# Mutations in a minibinder against 5-hydroxyisourate hydrolase

The target is 5-hydroxyisourate hydrolase.

Target sequence: MSASGRPQPMGRLTTHVLDSAHGCPGHGIKIELYRVEGQQLELIATTLTNHDGRCDQPVLQGEDFRPGVYQLVFNAGDYYRARGVQLPEPAFLDQVVLRFGIASADDHYHVPLLISPYSYSTYRGS

Starting binder sequence: SYLDEIAEMLKDKDVLNSPENVEKIKKLFEKILAESENMSFAYKEDAKMAISFVRMFQKKGPGDKLLKQDLKDFLKHAVEFLGEEEIIHKLNQ

The predicted pose of the binder on its target:
């Protein structure tokens, strides 16, 4: 039960960012989560990856975890620039945007991301 | 093929517990990349990402259960994607 007294969804959204160009976790990457409502994007969470490239808490959980369409935005350009990587202007992948669906309020959605300055790979993990 | 070998190895639920098997998987992806001159950018990048991810796992070791699960999931997806790209490449010959 949440602090509000309503039943809390059992599912959660997690991610893991790996920097494939340097062979290390993507530490300190800013991530924004939006809920998609028609033509509108509602920002519902902002977080940073930790030293393992994970978030210390799920990106989304509790009452806010509902079926719907979402966007994760990973600020990869800022990450690579902070590491001293020379990127073109504008960077090819300044932000990596993943739009995906959550169909079940009781499922774990794990969305790993592998990045390099010119490529990324994502998949639904476990 | 090299992908078929990797796919067969991934049927063993404990494959990533063996450093020898992990090294073999990496070497198979290294051969895939070495023979990829005429493949798409996406194919080459996924091969590189697989090699990089396996190296990160080797460095951390099999005790990192979360990394192990993420790698296992990634390798299954990578085998499927690279296999599909190989089929597309043949159809475009």

All structures and changes in binding described here are predicted, not measured.

## Step 1: M49→F + M56→I

On binder helix 3, M49 touches target L114, I115, S119 and Y120, while M56 touches target L18, G23 and C24. In silico, M49→F + M56→I should raise affinity, and both mutations are kept. I56 preserves the methionine's contacts, and F49 adds target S20 and S121, probably because its ring covers this surface more fully.

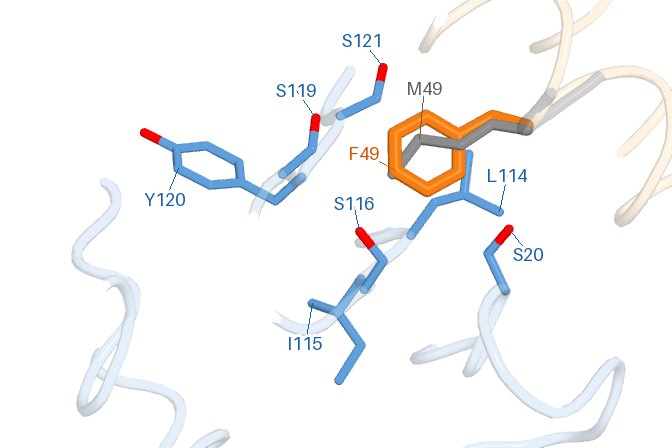
M49→F beside target S20, L114, I115 and S119 to S121, with the old side chain gray, the new one orange and target residues blue. In every panel, a dashed line is a polar contact in that particular model; the description keeps to bonds found in a majority of the models.

## Step 2: L66→Y + D70→L

On binder helix 4, L66 rests against target R54. Binder D70 forms a salt bridge with R54, hydrogen bonds to target H16 and H110, and a backbone hydrogen bond to target Y123. With L66→Y + D70→L, predicted association is strongly disfavored relative to the best design so far, and the pair is dropped. The binder cannot be placed reliably. Losing the aspartate's polar network is a plausible cause, although the tyrosine may contribute.

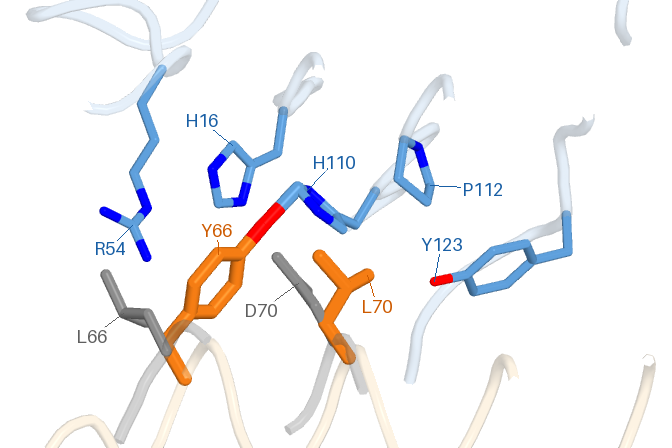
L66→Y + D70→L near target H16, R54, H110 and Y123.

## Step 3: E45→L + I56→M

On binder helix 3, E45 touches target S119, and I56 touches target L18, G23 and C24. E45→L + I56→M appears to impair modelled binding severely and is discarded. No trustworthy complex emerges. Because the starting design accommodates M56, suspicion falls on replacing glutamate with a nonpolar residue, but that change is not tested alone.

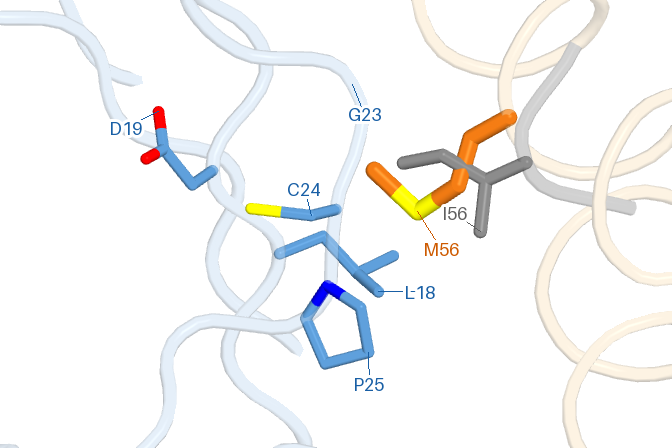
I56→M near target L18, G23 and C24.

## Step 4: D46→E + L66→E

Binder D46, on helix 3, only grazes target S121, and binder L66 lies against target R54. For D46→E + L66→E, the prediction is improved binding, and both are carried forward. E46 hydrogen-bonds to S121, presumably through its longer reach, while E66 stays against R54 and adds a salt bridge. Either or both could explain the gain.

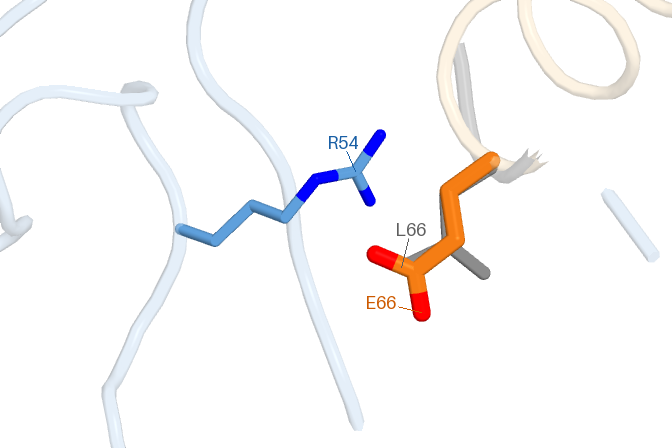
L66→E beside target R54.

## Step 5: E46→T + F53→Y

Binder E46 hydrogen-bonds to target S121, and F53, further along helix 3, sits on target L18 and L114. E46→T + F53→Y is expected to weaken the interaction and is not kept. T46 has no lasting target contact, while Y53 retains both leucines and hydrogen-bonds to target Y123. The shorter threonine may be costly, as may a hydroxyl beside nonpolar side chains.

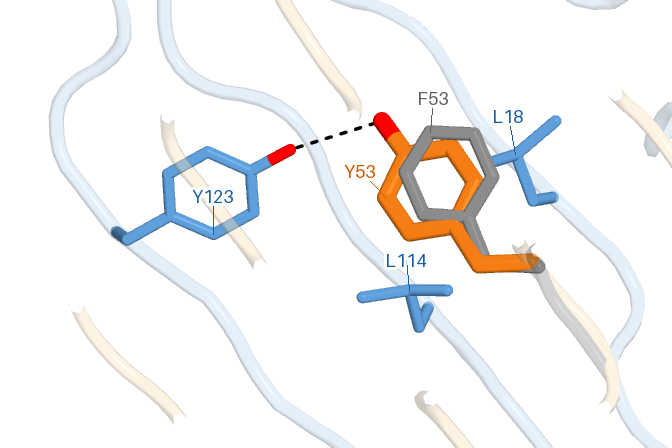
F53→Y among target L18, L114 and Y123.

## Step 6: F49→L + H77→R

Binder F49 spans target S20, L114 to S116 and S119 to S121, while H77, on binder helix 4, touches target Y123. F49→L + H77→R makes predicted binding much weaker and is rejected. R77 still meets Y123, but L49 reaches only L114, and binder E46 loses its bond to S121. Reduced coverage at position 49 is the likelier cause, though R77 may share responsibility.

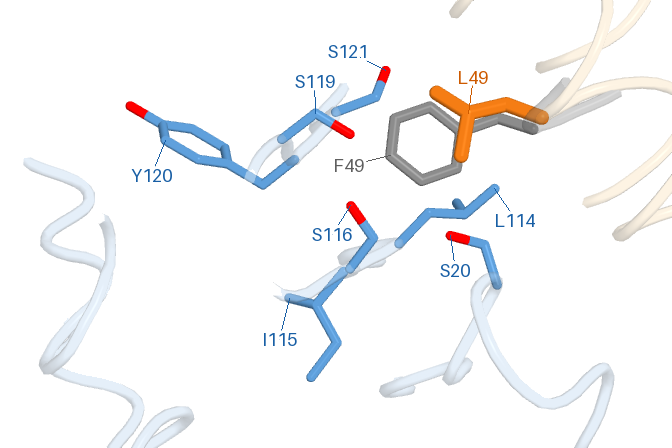
F49→L near target S20, L114 to S116 and S119 to S121.

## Step 7: K76→H

K76, on binder helix 4, has no persistent contact with the target. In silico, K76→H should leave affinity about the same, and it is not adopted. Histidine does not engage the target either, which probably explains the result.

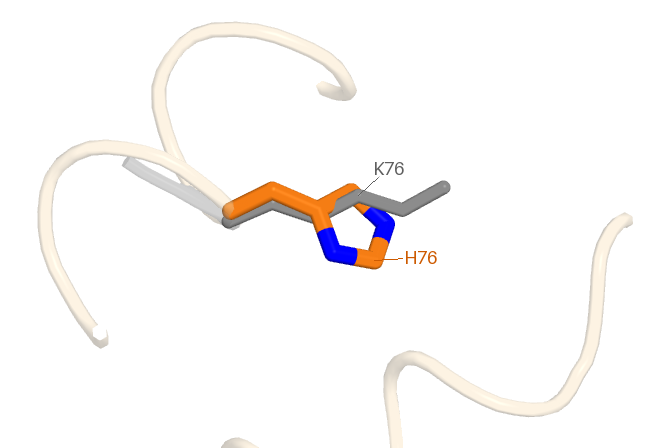
K76→H, with no target residue close enough to draw.

## Step 8: F49→M

F49→M restores the binder's starting residue in place of the ring lying across target S20, L114 to S116 and S119 to S121. Computed association is strongly disfavored relative to the best design so far, so F49 stays. Methionine misses S20, S116 and S121. Elsewhere, binder E66 no longer packs against target R54, which gains a salt bridge with binder D64. This lone mutation supports a real contribution from phenylalanine in step 1, probably through its broad, rigid face.

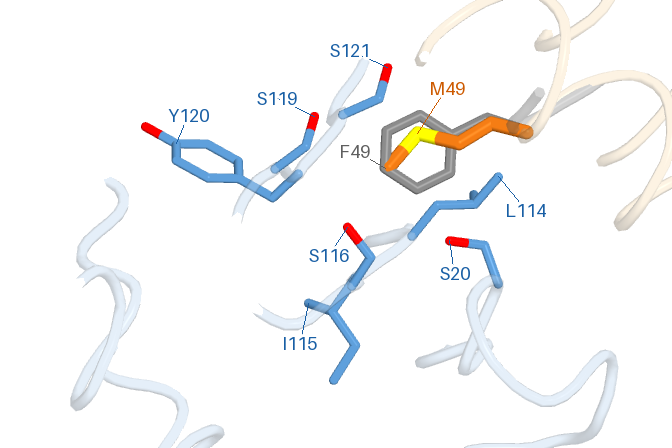
F49→M near target S20, L114 to S116 and S119 to S121.

## Step 9: E20→K + K90→A

Binder E20, on helix 2, and K90, on helix 4, lack stable target contacts. E20→K + K90→A appears to have essentially no effect on predicted binding and is left out. Neither replacement engages the target, so these charges seem unimportant to the interface.

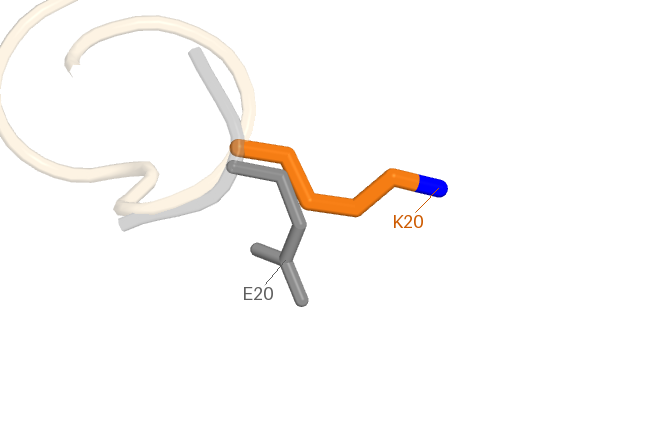
E20→K, with no target residue within drawing range.

## Step 10: I56→F + E66→W

Binder I56 contacts target L18, G23 and C24, and binder E66 pairs with target R54. For I56→F + E66→W, the prediction is greatly weakened binding, and neither is retained. F56 trades G23 for target P25, while W66 touches R54 without a salt bridge. Excess bulk, lost charge pairing or both may be responsible.

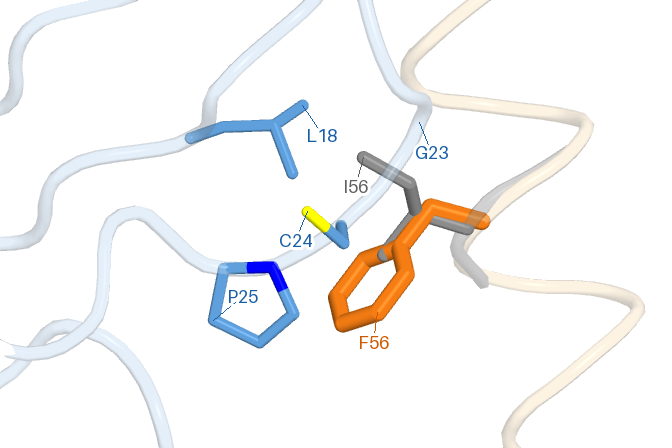
I56→F beside target L18, G23, C24 and P25.

## Step 11: G63→E

G63 lies in a binder loop and makes no sustained target contact. G63→E is expected to leave the interaction much as it is, so glycine remains. The glutamate finds no steady partner on the target, consistent with a neutral result.

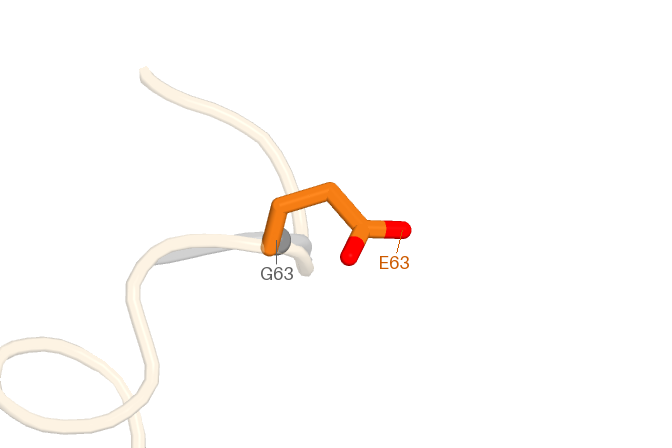
G63→E, with no target residue near enough to show.

## Step 12: F53→P + D73→I

Binder F53 touches target L18 and L114. D73, on binder helix 4, lies against target Y123 and G125 and hydrogen-bonds to the backbone and side chain of target S126. F53→P + D73→I makes computed binding far weaker and is discarded. The binder's placement becomes uncertain. Proline may distort helix 3, and isoleucine cannot supply the aspartate's side-chain hydrogen bonds.

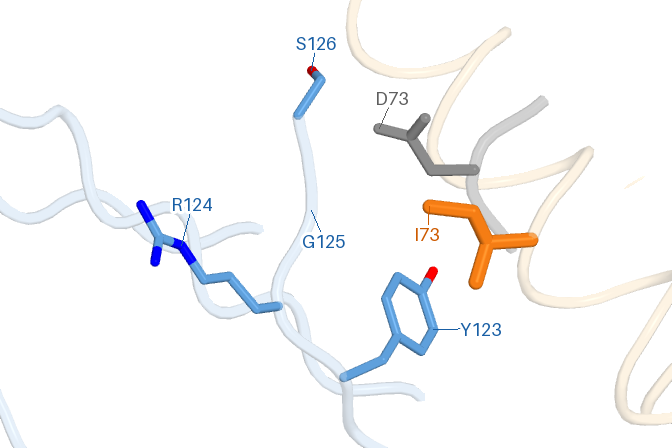
D73→I beside target Y123 to S126.

## Step 13: E45→Y + S52→Y

On binder helix 3, E45 touches target S119, while S52 hydrogen-bonds to the backbone and side chain of target S20. In silico, E45→Y + S52→Y should lower affinity sharply, and the pair is dropped. Each tyrosine keeps its predecessor's neighbor, but the hydrogen bonds to S20 disappear. Position 52 may need a small polar residue, although Y45 could also be at fault.

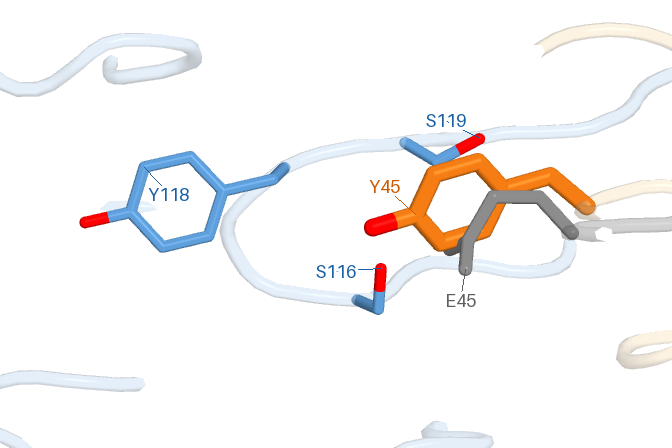
E45→Y near target S116, Y118 and S119.

## Step 14: F41→N

F41, on binder helix 3, rests against target S119. With F41→N, predicted association is favored over the best design so far, and the mutation is kept. N41 makes no lasting target contact, so the contacts do not explain the gain.

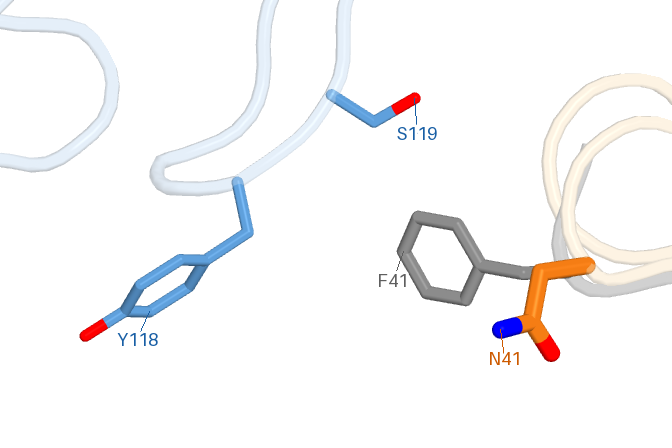
F41→N near target Y118 and S119.

## Step 15: F53→Y + L67→Y

Binder F53 sits on target L18 and L114, while L67, on binder helix 4, just brushes target H16 and R54. F53→Y + L67→Y appears to impair modelled binding greatly and is rejected. Y53 keeps both leucines, and Y67 meets target H16, L18 and D52, hydrogen-bonding to the D52 backbone. However, target Y123 loses its backbone bond with binder D70 and its contact with binder D73, suggesting that added bulk displaces helix 4.

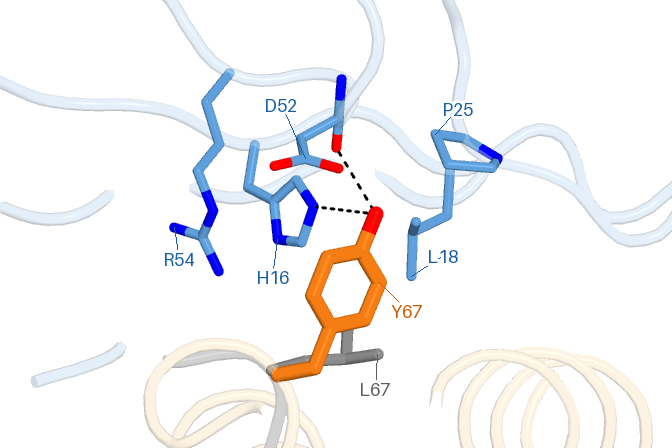
L67→Y near target H16, L18, D52 and R54.

## Step 16: D73→H

Binder D73 contacts target Y123 and G125 and hydrogen-bonds to target S126. D73→H is expected to weaken the interaction greatly, so aspartate stays. H73 only skims target R124 to S126. Binder E46 and D70 lose their bonds to target S121 and H16, respectively, and binder E66 loses its packing against target R54. Binder D64 gains a salt bridge with R54, but like charges also meet: D64 nears target D52, and binder K60 nears R54. Losing the S126 anchor seems to unsettle the wider interface.

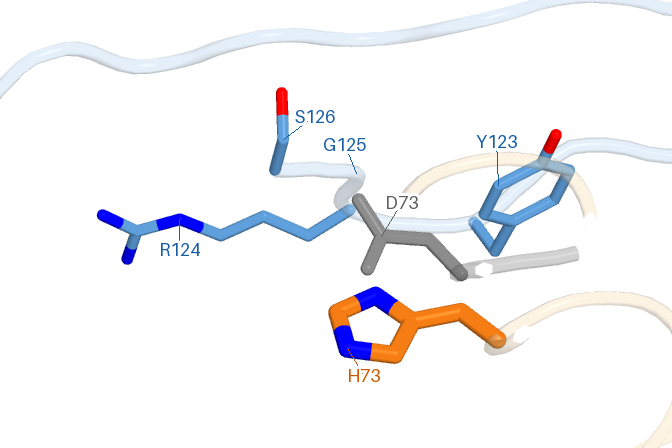
D73→H beside target Y123 to S126.

## Final design: F41→N + D46→E + M49→F + M56→I + L66→E

The best design overall combines steps 1, 4 and 14. It is predicted to bind far better than the start, with a confidently modelled interface.

Final binder sequence: SYLDEIAEMLKDKDVLNSPENVEKIKKLFEKILAESENMSNAYKEEAKFAISFVRIFQKKGPGDKELKQDLKDFLKHAVEFLGEEEIIHKLNQ

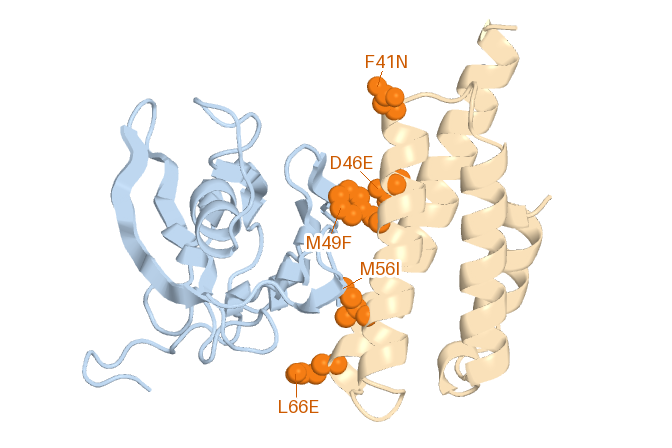
The final complex, with the target pale blue, the binder pale orange and side chains that differ from the start as orange spheres.

## What the predictions favor

Binder helices 3 and 4 carry the interface. On helix 3, the predictions favor nonpolar side chains over the surface around target L18 and L114. Phenylalanine at 49 has the clearest support, while evidence for F53 and I56 comes from paired mutations.

Around that patch, they favor polar and acidic binder residues: E46 at target S121, S52 at target S20, E66 at target R54, D70 among target H16, R54 and H110, and D73 at target S126. Of these, only D73 is tested alone. Asparagine is preferred to phenylalanine at binder position 41, and the changes tried at 20, 63, 76 and 90 matter little.

The predictions argue against removing the ring at 49 or the aspartate at 73. Less directly, they disfavor replacing E45 or D70, putting tyrosine or proline at 53, and adding large aromatic side chains at 52, 56, 66 or 67.